# Fitting a nanobody to an Enterococcus BRCT protein

How can a binder cover exposed hydrophobic side chains while satisfying the charged groups around them? That is the problem posed by this site on a BRCT domain-containing protein from Enterococcus, where phenylalanine and methionine lie among lysines, arginines and acidic residues.

Target sequence: MNQKYLVFTGTLSTMTRKQAQALVVALGGESQTSVTKQTTHLVIGASRPTLFDESHSFKYQMVEKMKNDGQTIQCIDERAFLEGAITELQRRVRNL

Starting nanobody: QVQLVESGGGLVQPGGSLRLSCAASGFTGEIGYRAWFRQAPGKEREGVSWLAAENGLKTYVDSVKDRFTISRHNANNTVYLQMNMLKPEDTAIYYCAAEQDVDEGGNEVEKIYWGQGTQVTVSS

A model of the two together, with the target as the first chain:
Amino acid sequence: MNQKYLVFTGTLSTMTRKQAQALVVALGGESQTSVTKQTTHLVIGASRPTLFDESHSFKYQMVEKMKNDGQTIQCIDERAFLEGAITELQRRVRNL
Amino acid sequence: QVQLVESGGGLVQPGGSLRLSCAASGFTGEIGYRAWFRQAPGKEREGVSWLAAENGLKTYVDSVKDRFTISRHNANNTVYLQMNMLKPEDTAIYYCAAEQDVDEGGNEVEKIYWGQGTQVTVSS
Repeated sequence: MNQKYLVFTGTLSTMTRKQAQALVVALGGESQTSVTKQTTHLVIGASRPTLFDESHSFKYQMVEKMKNDGQTIQCIDERAFLEGAITELQRRVRNL
Repeated sequence: QVQLVESGGGLVQPGGSLRLSCAASGFTGEIGYRAWFRQAPGKEREGVSWLAAENGLKTYVDSVKDRFTISRHNANNTVYLQMNMLKPEDTAIYYCAAEQDVDEGGNEVEKIYWGQGTQVTVSS
């Protein structure tokens, strides 16, 4: 079980945000719509194509400030997110 | 259609206080994040404070911690920036901003809307 509190920013290439959030819940994690004091991971997808700014969503900016203030938050890309999901599914298969 | 209107700027002496307001209208979905930015003469626009609207979580740039407070009035979608112990280096045009995280259908958009700005001048 992934004991993680995940927030998503940007666009995933392999699934919708709703699907990714449902996958987190299915694997025993917490999916968050907003950053909280309990947030453990920020999943960073692709930047919005119509913005000239890079990946500087307010969600991202808040996470950076919270990390500077001492909260442990891992920023991961889509690949790392999916690899974590695969690892949890493999663990569940092994425990059948 | 989306409008953000700042008010409350002005001239104040060092050590003084001001309260900025930002009224938001015209949004067709939930605004996920609210923020204040500022731009001093000759400088790039910088973030000052951020608020996650759903849970009230707040963050600040280090230079304003313990002097500025962001808050939200739940009923009228207005966000405030209470600025205390103002310094000359706080002189800037202050912009409120809002980020819509998702649209009505739940699709990610993460679009940022900006107000027109309000001048804050801290001078003796």

All structures and effects described here come from computation, not from experiment. Residues are numbered sequentially along each chain, without an antibody numbering scheme. Each round mutates the parent sequence, meaning the best design so far, and is compared with it.

## Contacts across the three loops

### Round 1

Problem: Binder Asn55 in CDR2 hydrogen-bonds to the backbone of target Val35. In CDR3, Glu99 touches target Ser57 and Phe58, bonding to the latter's backbone, while Glu108 lies against target Arg17. What does N55I+E99D+E108S do?

Solution: It is predicted to diminish binding, so the parent stays. Ile55 meets target Ser34 without the backbone bond, Asp99 holds Phe58 but loses Ser57, and Ser108 hydrogen-bonds to Arg17. The lost bond or charge may matter, but no mutation is isolated.

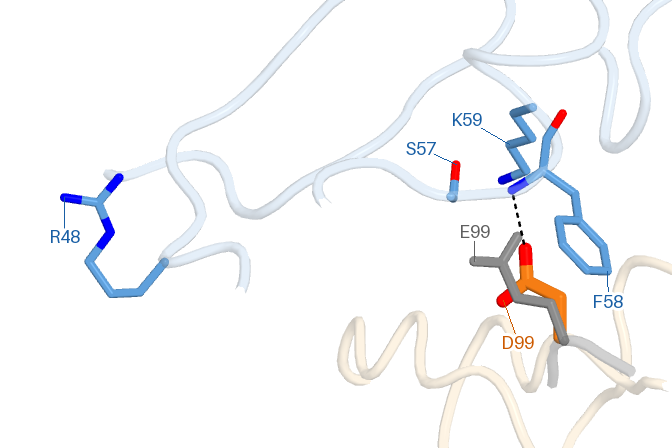
E99D is shown with the old side chain in gray, the new one in orange, and target Arg48, Ser57, Phe58 and Lys59 in blue. Dashes in these pictures mark polar contacts in a single prediction; a bond that most other predictions lack is treated as absent in the text.

### Round 2

Problem: Binder Tyr33 in CDR1 bonds to the target's Val35 backbone and touches Phe58, Lys59 and Met62. Binder Thr59 in CDR2 meets target Lys65, and Glu108 meets target Arg17. How does Y33L+T59G+E108R fare?

Solution: Predicted binding diminishes sharply, and the mutations are dropped. The nanobody shifts, Leu33 reaches only Phe58, and Gly59 has no lasting contact. Arg108 puts positive charge against Arg17. Any of these could contribute.

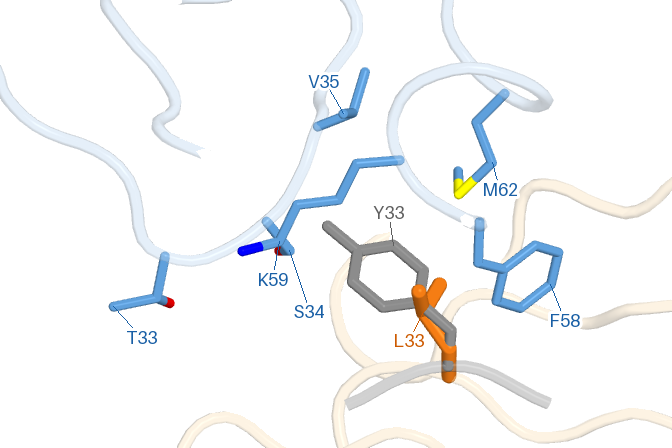
Y33L is shown with target Val35, Phe58, Lys59 and Met62.

### Round 3

Problem: Binder Asn55 hydrogen-bonds to the target's Val35 backbone. What happens with N55T?

Solution: Predicted binding is essentially unchanged, and Asn55 stays. Thr55 preserves the bond and also touches target Thr36, suggesting that another small polar residue can do this job.

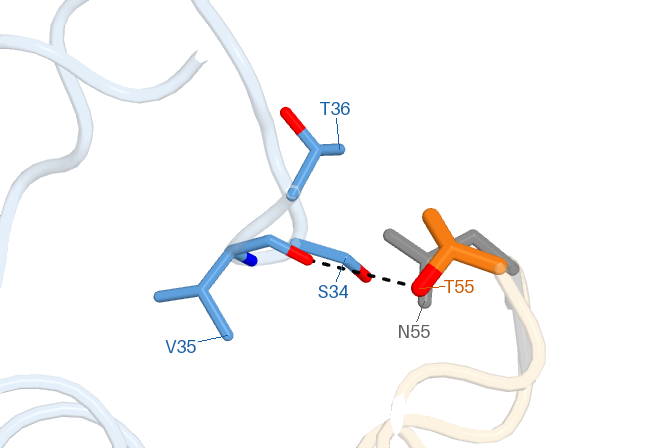
N55T appears beside target Ser34, Val35 and Thr36.

## The face of the target helix

### Round 4

Problem: Binder Trp50 in CDR2 covers target Phe58, Gln61, Met62 and Lys65, and hydrogen-bonds to Gln61. What is the effect of W50S?

Solution: The mutation is predicted to diminish binding greatly and is discarded. No reliable bound arrangement emerges. Serine is probably too small and polar to cover this part of the helix.

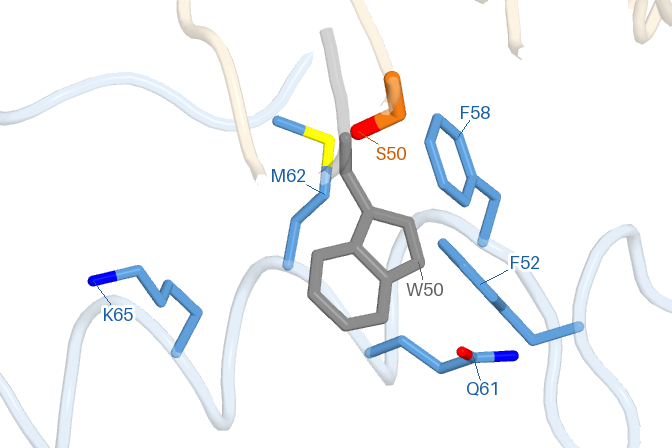
W50S is shown with target Phe58, Gln61, Met62 and Lys65.

### Round 5

Problem: Binder Ala35 in CDR1 rests against target Phe58. What follows from the longer, charged side chain of A35K?

Solution: Modelled binding holds about level, and Ala35 remains. Lys35 touches Phe58, forms a salt bridge with target Glu54 and hydrogen-bonds to target Gln61. However, binder Phe37 and Trp50 lose contact with Phe58, which may cancel the polar gains.

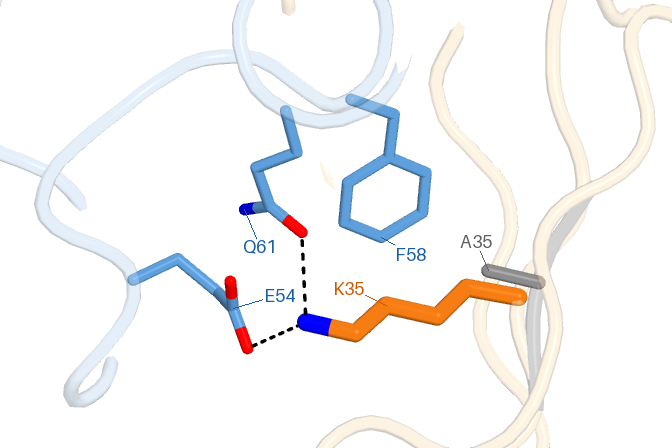
A35K appears with target Glu54, Phe58 and Gln61.

### Round 6

Problem: Binder Leu57 in CDR2 sits between the target's Val35, Thr36 and Lys37 loop and its helical Met62 and Met66. How does L57F fare?

Solution: It makes little difference to predicted binding, so Leu57 stays. Phe57 keeps all those neighbours except Thr36. In this parent, the ring seems to do much the same work as leucine.

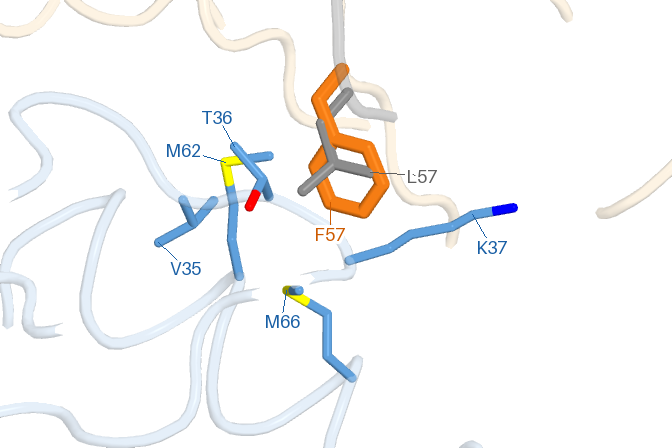
L57F is shown among target Val35, Thr36, Lys37, Met62 and Met66.

### Round 7

Problem: Binder Trp50 spans target Phe58, Gln61, Met62 and Lys65, with a hydrogen bond to Gln61. What does W50L do?

Solution: W50L is predicted to boost binding and enters the parent sequence. Leu50 still touches Phe58, Gln61 and Met62, giving up Lys65 and the hydrogen bond. In the binder's framework, Phe37 now meets target Glu54, and Arg45 forms a salt bridge with it. A less bulky hydrophobic residue may let the framework settle closer.

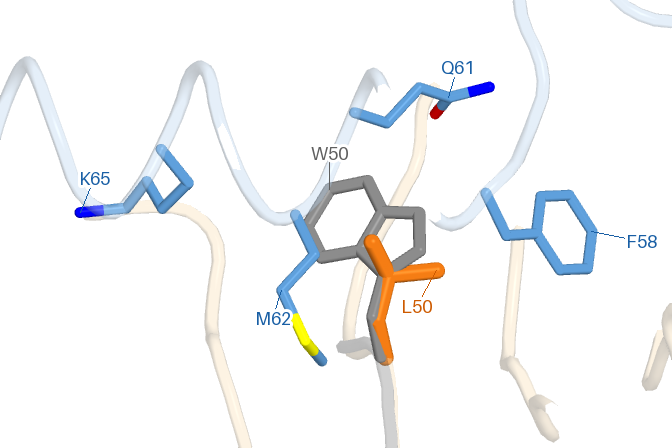
W50L appears with target Phe58, Gln61, Met62 and Lys65.

## Around target Arg17

### Round 8

Problem: Binder Leu57 lies between the target's loop and helix, and Thr59 now touches target Met62 and Lys65. Glu110 in CDR3 hydrogen-bonds to target Thr9 and the Gly10 backbone and pairs with Arg17. What comes of L57I+T59S+E110Y?

Solution: Binding is predicted to stay about the same, and the parent is retained. Ile57 keeps only Thr36 and Met62 on the target, and Ser59 only Lys65. Tyr110 lies against target Gly10, Ser47 and Ser57, bonding to the Ser57 backbone. New links from binder Glu104 to target Arg48 and binder Glu108 to target Thr11 may help offset the losses.

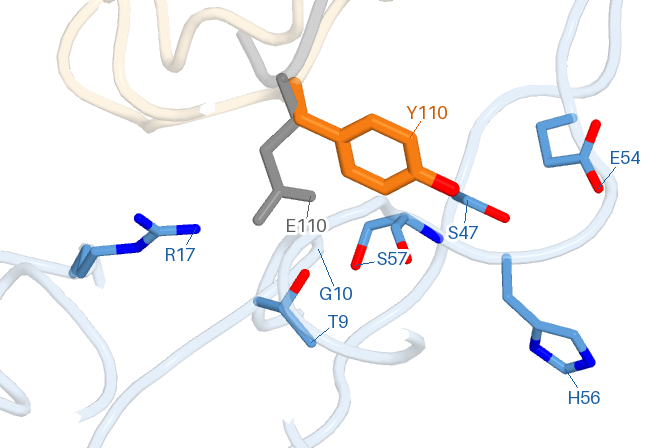
E110Y is shown with target Thr9, Gly10, Arg17, Ser47 and Ser57.

### Round 9

Problem: Binder Glu110 links target Thr9, Gly10 and Arg17. What happens when E110D shortens it while keeping its charge?

Solution: Predicted binding diminishes, so Glu110 stays. Asp110 retains only the Arg17 salt bridge, and binder Arg45 loses its bridge to target Glu54. Aspartate seems too short for glutamate's hydrogen bonds and, unlike tyrosine, offers no replacement contacts.

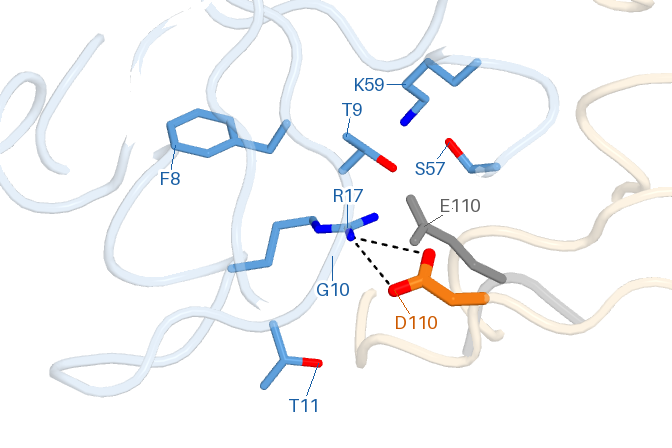
E110D appears beside target Thr9, Gly10 and Arg17.

## CDR2 and target Met62

### Round 10

Problem: Binder Leu51 in CDR2 only grazes target Met62. What is the effect of L51A?

Solution: It is predicted to diminish binding severely and is not kept. Ala51 makes no persistent contact, binder Phe37 and Arg45 lose target Glu54, and binder Ala52 loses Met62. Leucine's own contact cannot explain so much, so it may support the loop from within the nanobody.

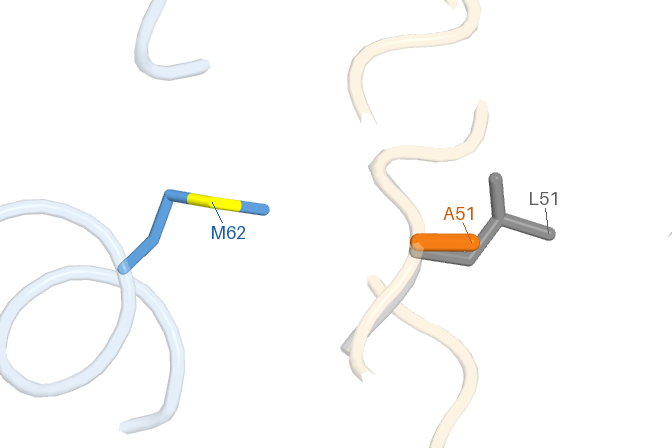
L51A is shown with target Met62.

### Round 11

Problem: Binder Thr59 touches target Met62 and Lys65. How does the larger side chain of T59Y fare?

Solution: Modelled binding is greatly diminished, and Thr59 remains. Tyr59 keeps only Lys65. Binder Arg45 gains target Phe52, but the framework's Phe37 and Arg45 leave target Glu54, and binder Ala52 leaves Met62. The ring probably disturbs how the nanobody sits.

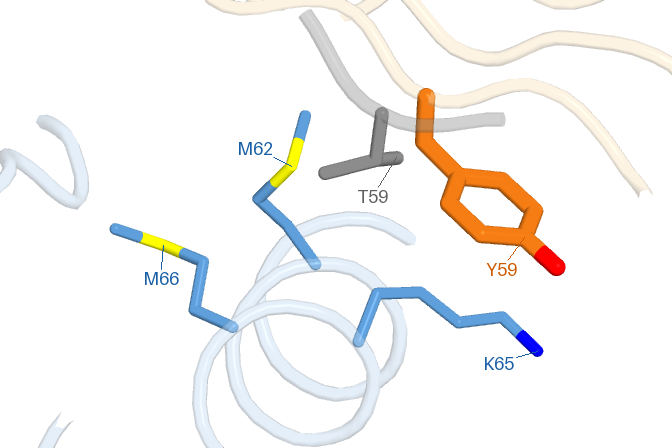
T59Y appears with target Met62, Lys65 and Met66.

### Round 12

Problem: Binder Leu57 still touches target Val35, Thr36, Lys37, Met62 and Met66. What does L57F do now that the parent carries Leu50?

Solution: Here it is predicted to diminish binding strongly and is rejected. Phe57 loses Val35 as well as Thr36, and binder Phe37 loses target Glu54. The fit adopted with Leu50 may leave less room for a ring. A mutation tolerated in one parent can be costly in another.

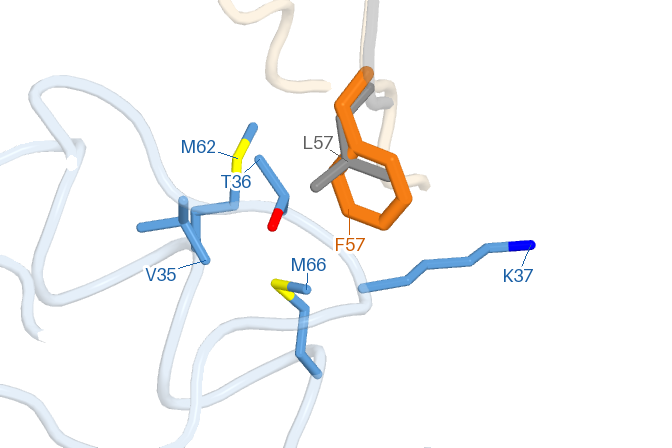
L57F is shown with target Val35, Thr36, Lys37, Met62 and Met66.

### Round 13

Problem: With binder Leu57 in that same space between the target's Val35 loop and its methionines, what follows from L57Y?

Solution: Predicted binding again diminishes steeply, and Leu57 stays. The nanobody cannot be placed with confidence, so no contacts explain the result. Tyrosine plausibly shares phenylalanine's difficulty in this parent and adds a hydroxyl that needs a partner.

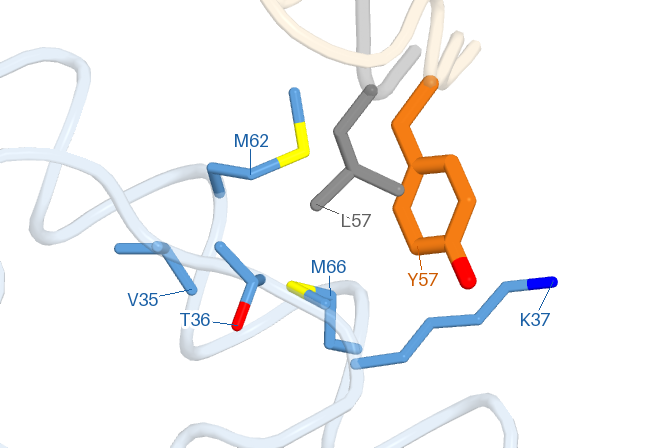
L57Y appears with target Val35, Thr36, Lys37, Met62 and Met66.

### Round 14

Problem: Binder Leu50 contacts target Phe58, Gln61 and Met62. What happens with the smaller side chain of L50V?

Solution: Valine is expected to diminish binding by a wide margin, so Leu50 remains. Val50 reaches only Met62, and binder Phe37, Arg45 and Ile112 all lose target Glu54. Together with the serine result, this suggests that the position needs enough hydrophobic reach to span the helix face.

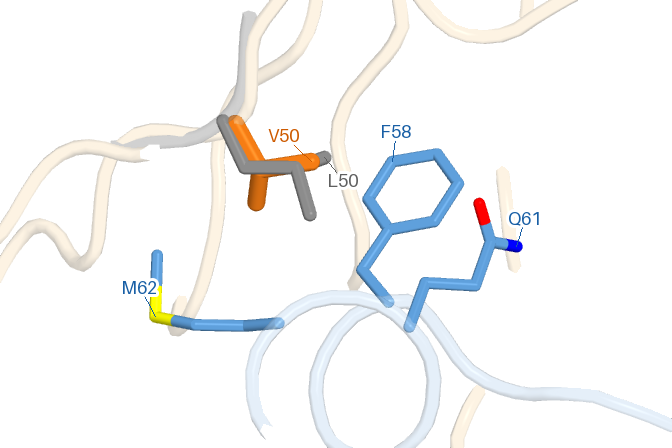
L50V is shown beside target Phe58, Gln61 and Met62.

## The CDR3 rim

### Round 15

Problem: Binder Asp103 in CDR3 has no consistent contact with the target. What does D103E do?

Solution: Predicted binding gets a boost, and Glu103 joins Leu50 in the parent sequence. It forms a salt bridge with target Lys18. Binder Asn107 gains target Thr16 and a bond to the Arg17 backbone, while binder Glu110 gains target Ser57. The extra methylene probably brings the charge within reach and steadies the loop.

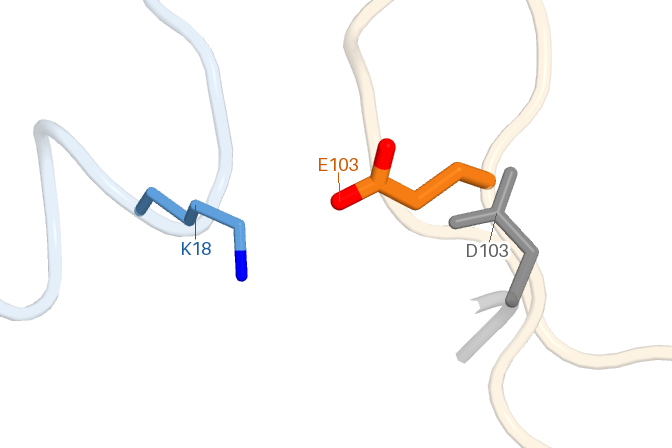
D103E appears with target Lys18.

## Where CDR1 and CDR2 meet the helix

### Round 16

Problem: Binder Ala52 in CDR2 rests on target Met62. How does A52V fare?

Solution: No real change in binding is predicted, and the parent stands. Val52 only brushes target Ser34, Val35 and Met62, while binder Tyr33 and Leu57 lose Met62. The added bulk seems to rearrange the packing without improving it.

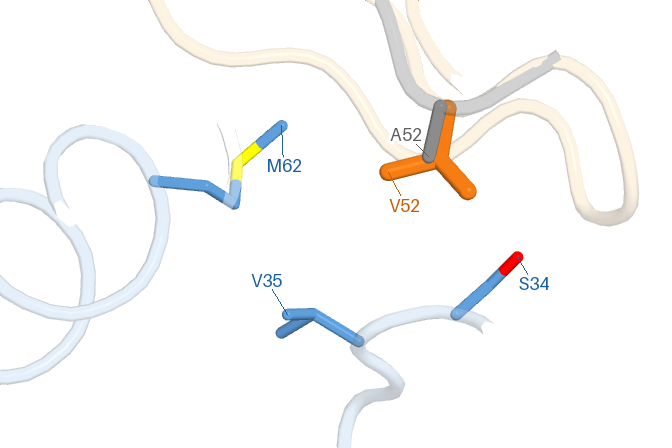
A52V is shown with target Ser34, Val35 and Met62.

### Round 17

Problem: Binder Tyr33 bonds to the target's Val35 backbone and touches Phe58, Lys59 and Met62. What is the effect of Y33I?

Solution: Computed binding stays about level, so Tyr33 remains. Ile33 keeps only Phe58 and Lys59. Binder Leu50 loses target Gln61 and binder Glu54 loses its bond to target Thr33, but framework Trp114 gains Phe58, perhaps compensating. The tyrosine's hydrogen bond appears dispensable.

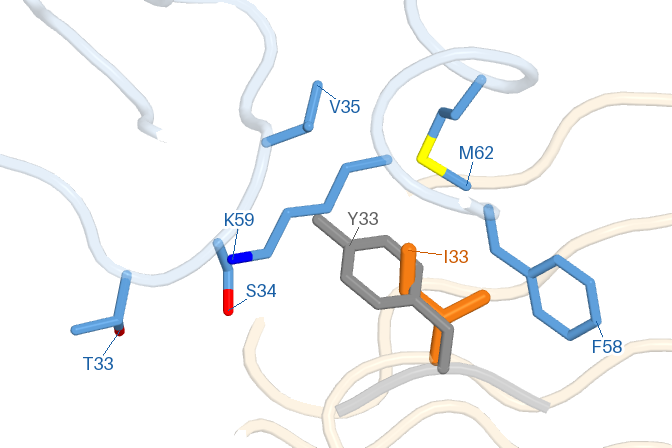
Y33I appears with target Thr33, Val35, Phe58, Lys59 and Met62.

### Round 18

Problem: Binder Tyr33, Leu50 and Ala52 all touch target Met62. Tyr33 also meets target Val35, Phe58 and Lys59, and Leu50 meets target Phe58 and Gln61. What comes of Y33I+L50F+A52V?

Solution: Together they are predicted to boost binding, and all are carried forward. Ile33 touches Phe58, Lys59 and Met62, Phe50 keeps leucine's partners, and Val52 rests on Met62. Binder Arg45 gains a bond to the target's Phe52 backbone, and binder Trp114 reaches Phe58. Y33I and A52V were neutral separately, so the side chains may fit cooperatively, but L50F is never tested alone and its share is unknown.

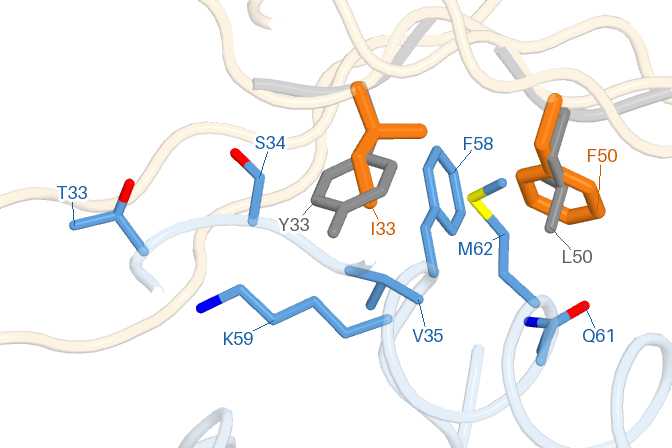
Y33I+L50F is shown with target Val35, Phe58, Lys59, Gln61 and Met62.

## The whole interface

The best design carries Y33I+W50F+A52V+D103E relative to the start, a combination predicted to boost binding greatly. Its interface is modelled with confidence.

Final nanobody: QVQLVESGGGLVQPGGSLRLSCAASGFTGEIGIRAWFRQAPGKEREGVSFLVAENGLKTYVDSVKDRFTISRHNANNTVYLQMNMLKPEDTAIYYCAAEQDVEEGGNEVEKIYWGQGTQVTVSS

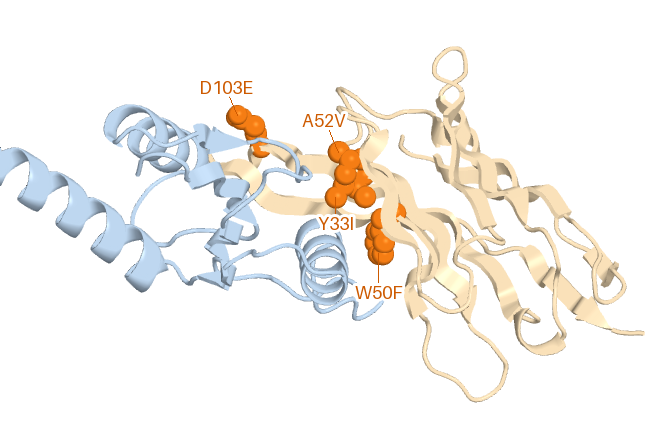
The final complex is shown with the target in pale blue, the binder in pale orange, and the side chains that differ from the start as orange spheres.

The predictions favor a fitted hydrophobic surface over target Phe58 and Met62. Binder position 50 is central: leucine outperforms tryptophan, and phenylalanine works alongside Ile33 and Val52. Leu57 suits the space between the target's loop and helix, a small residue such as threonine suits position 59, and Leu51 appears to give support from behind. Framework Phe37, Arg45 and Trp114 extend the interface to target Phe52 and Glu54, and losing contact with that glutamate often accompanies weaker predicted binding.

Around this core, the predictions favor polar groups with the reach to meet their partners. Asparagine or threonine at binder position 55 bonds to the target's Val35 backbone. An acidic CDR3 complements target Arg17, Lys18, Arg48 and Lys59, with glutamate preferred over aspartate at binder positions 103 and 110.

In the binder, the predictions argue against serine or valine at 50, alanine at 51, tyrosine at 59, and aromatic residues at 57 when leucine occupies 50. Positions facing the helix are best judged together, since the side chain favored at one can depend on its neighbours.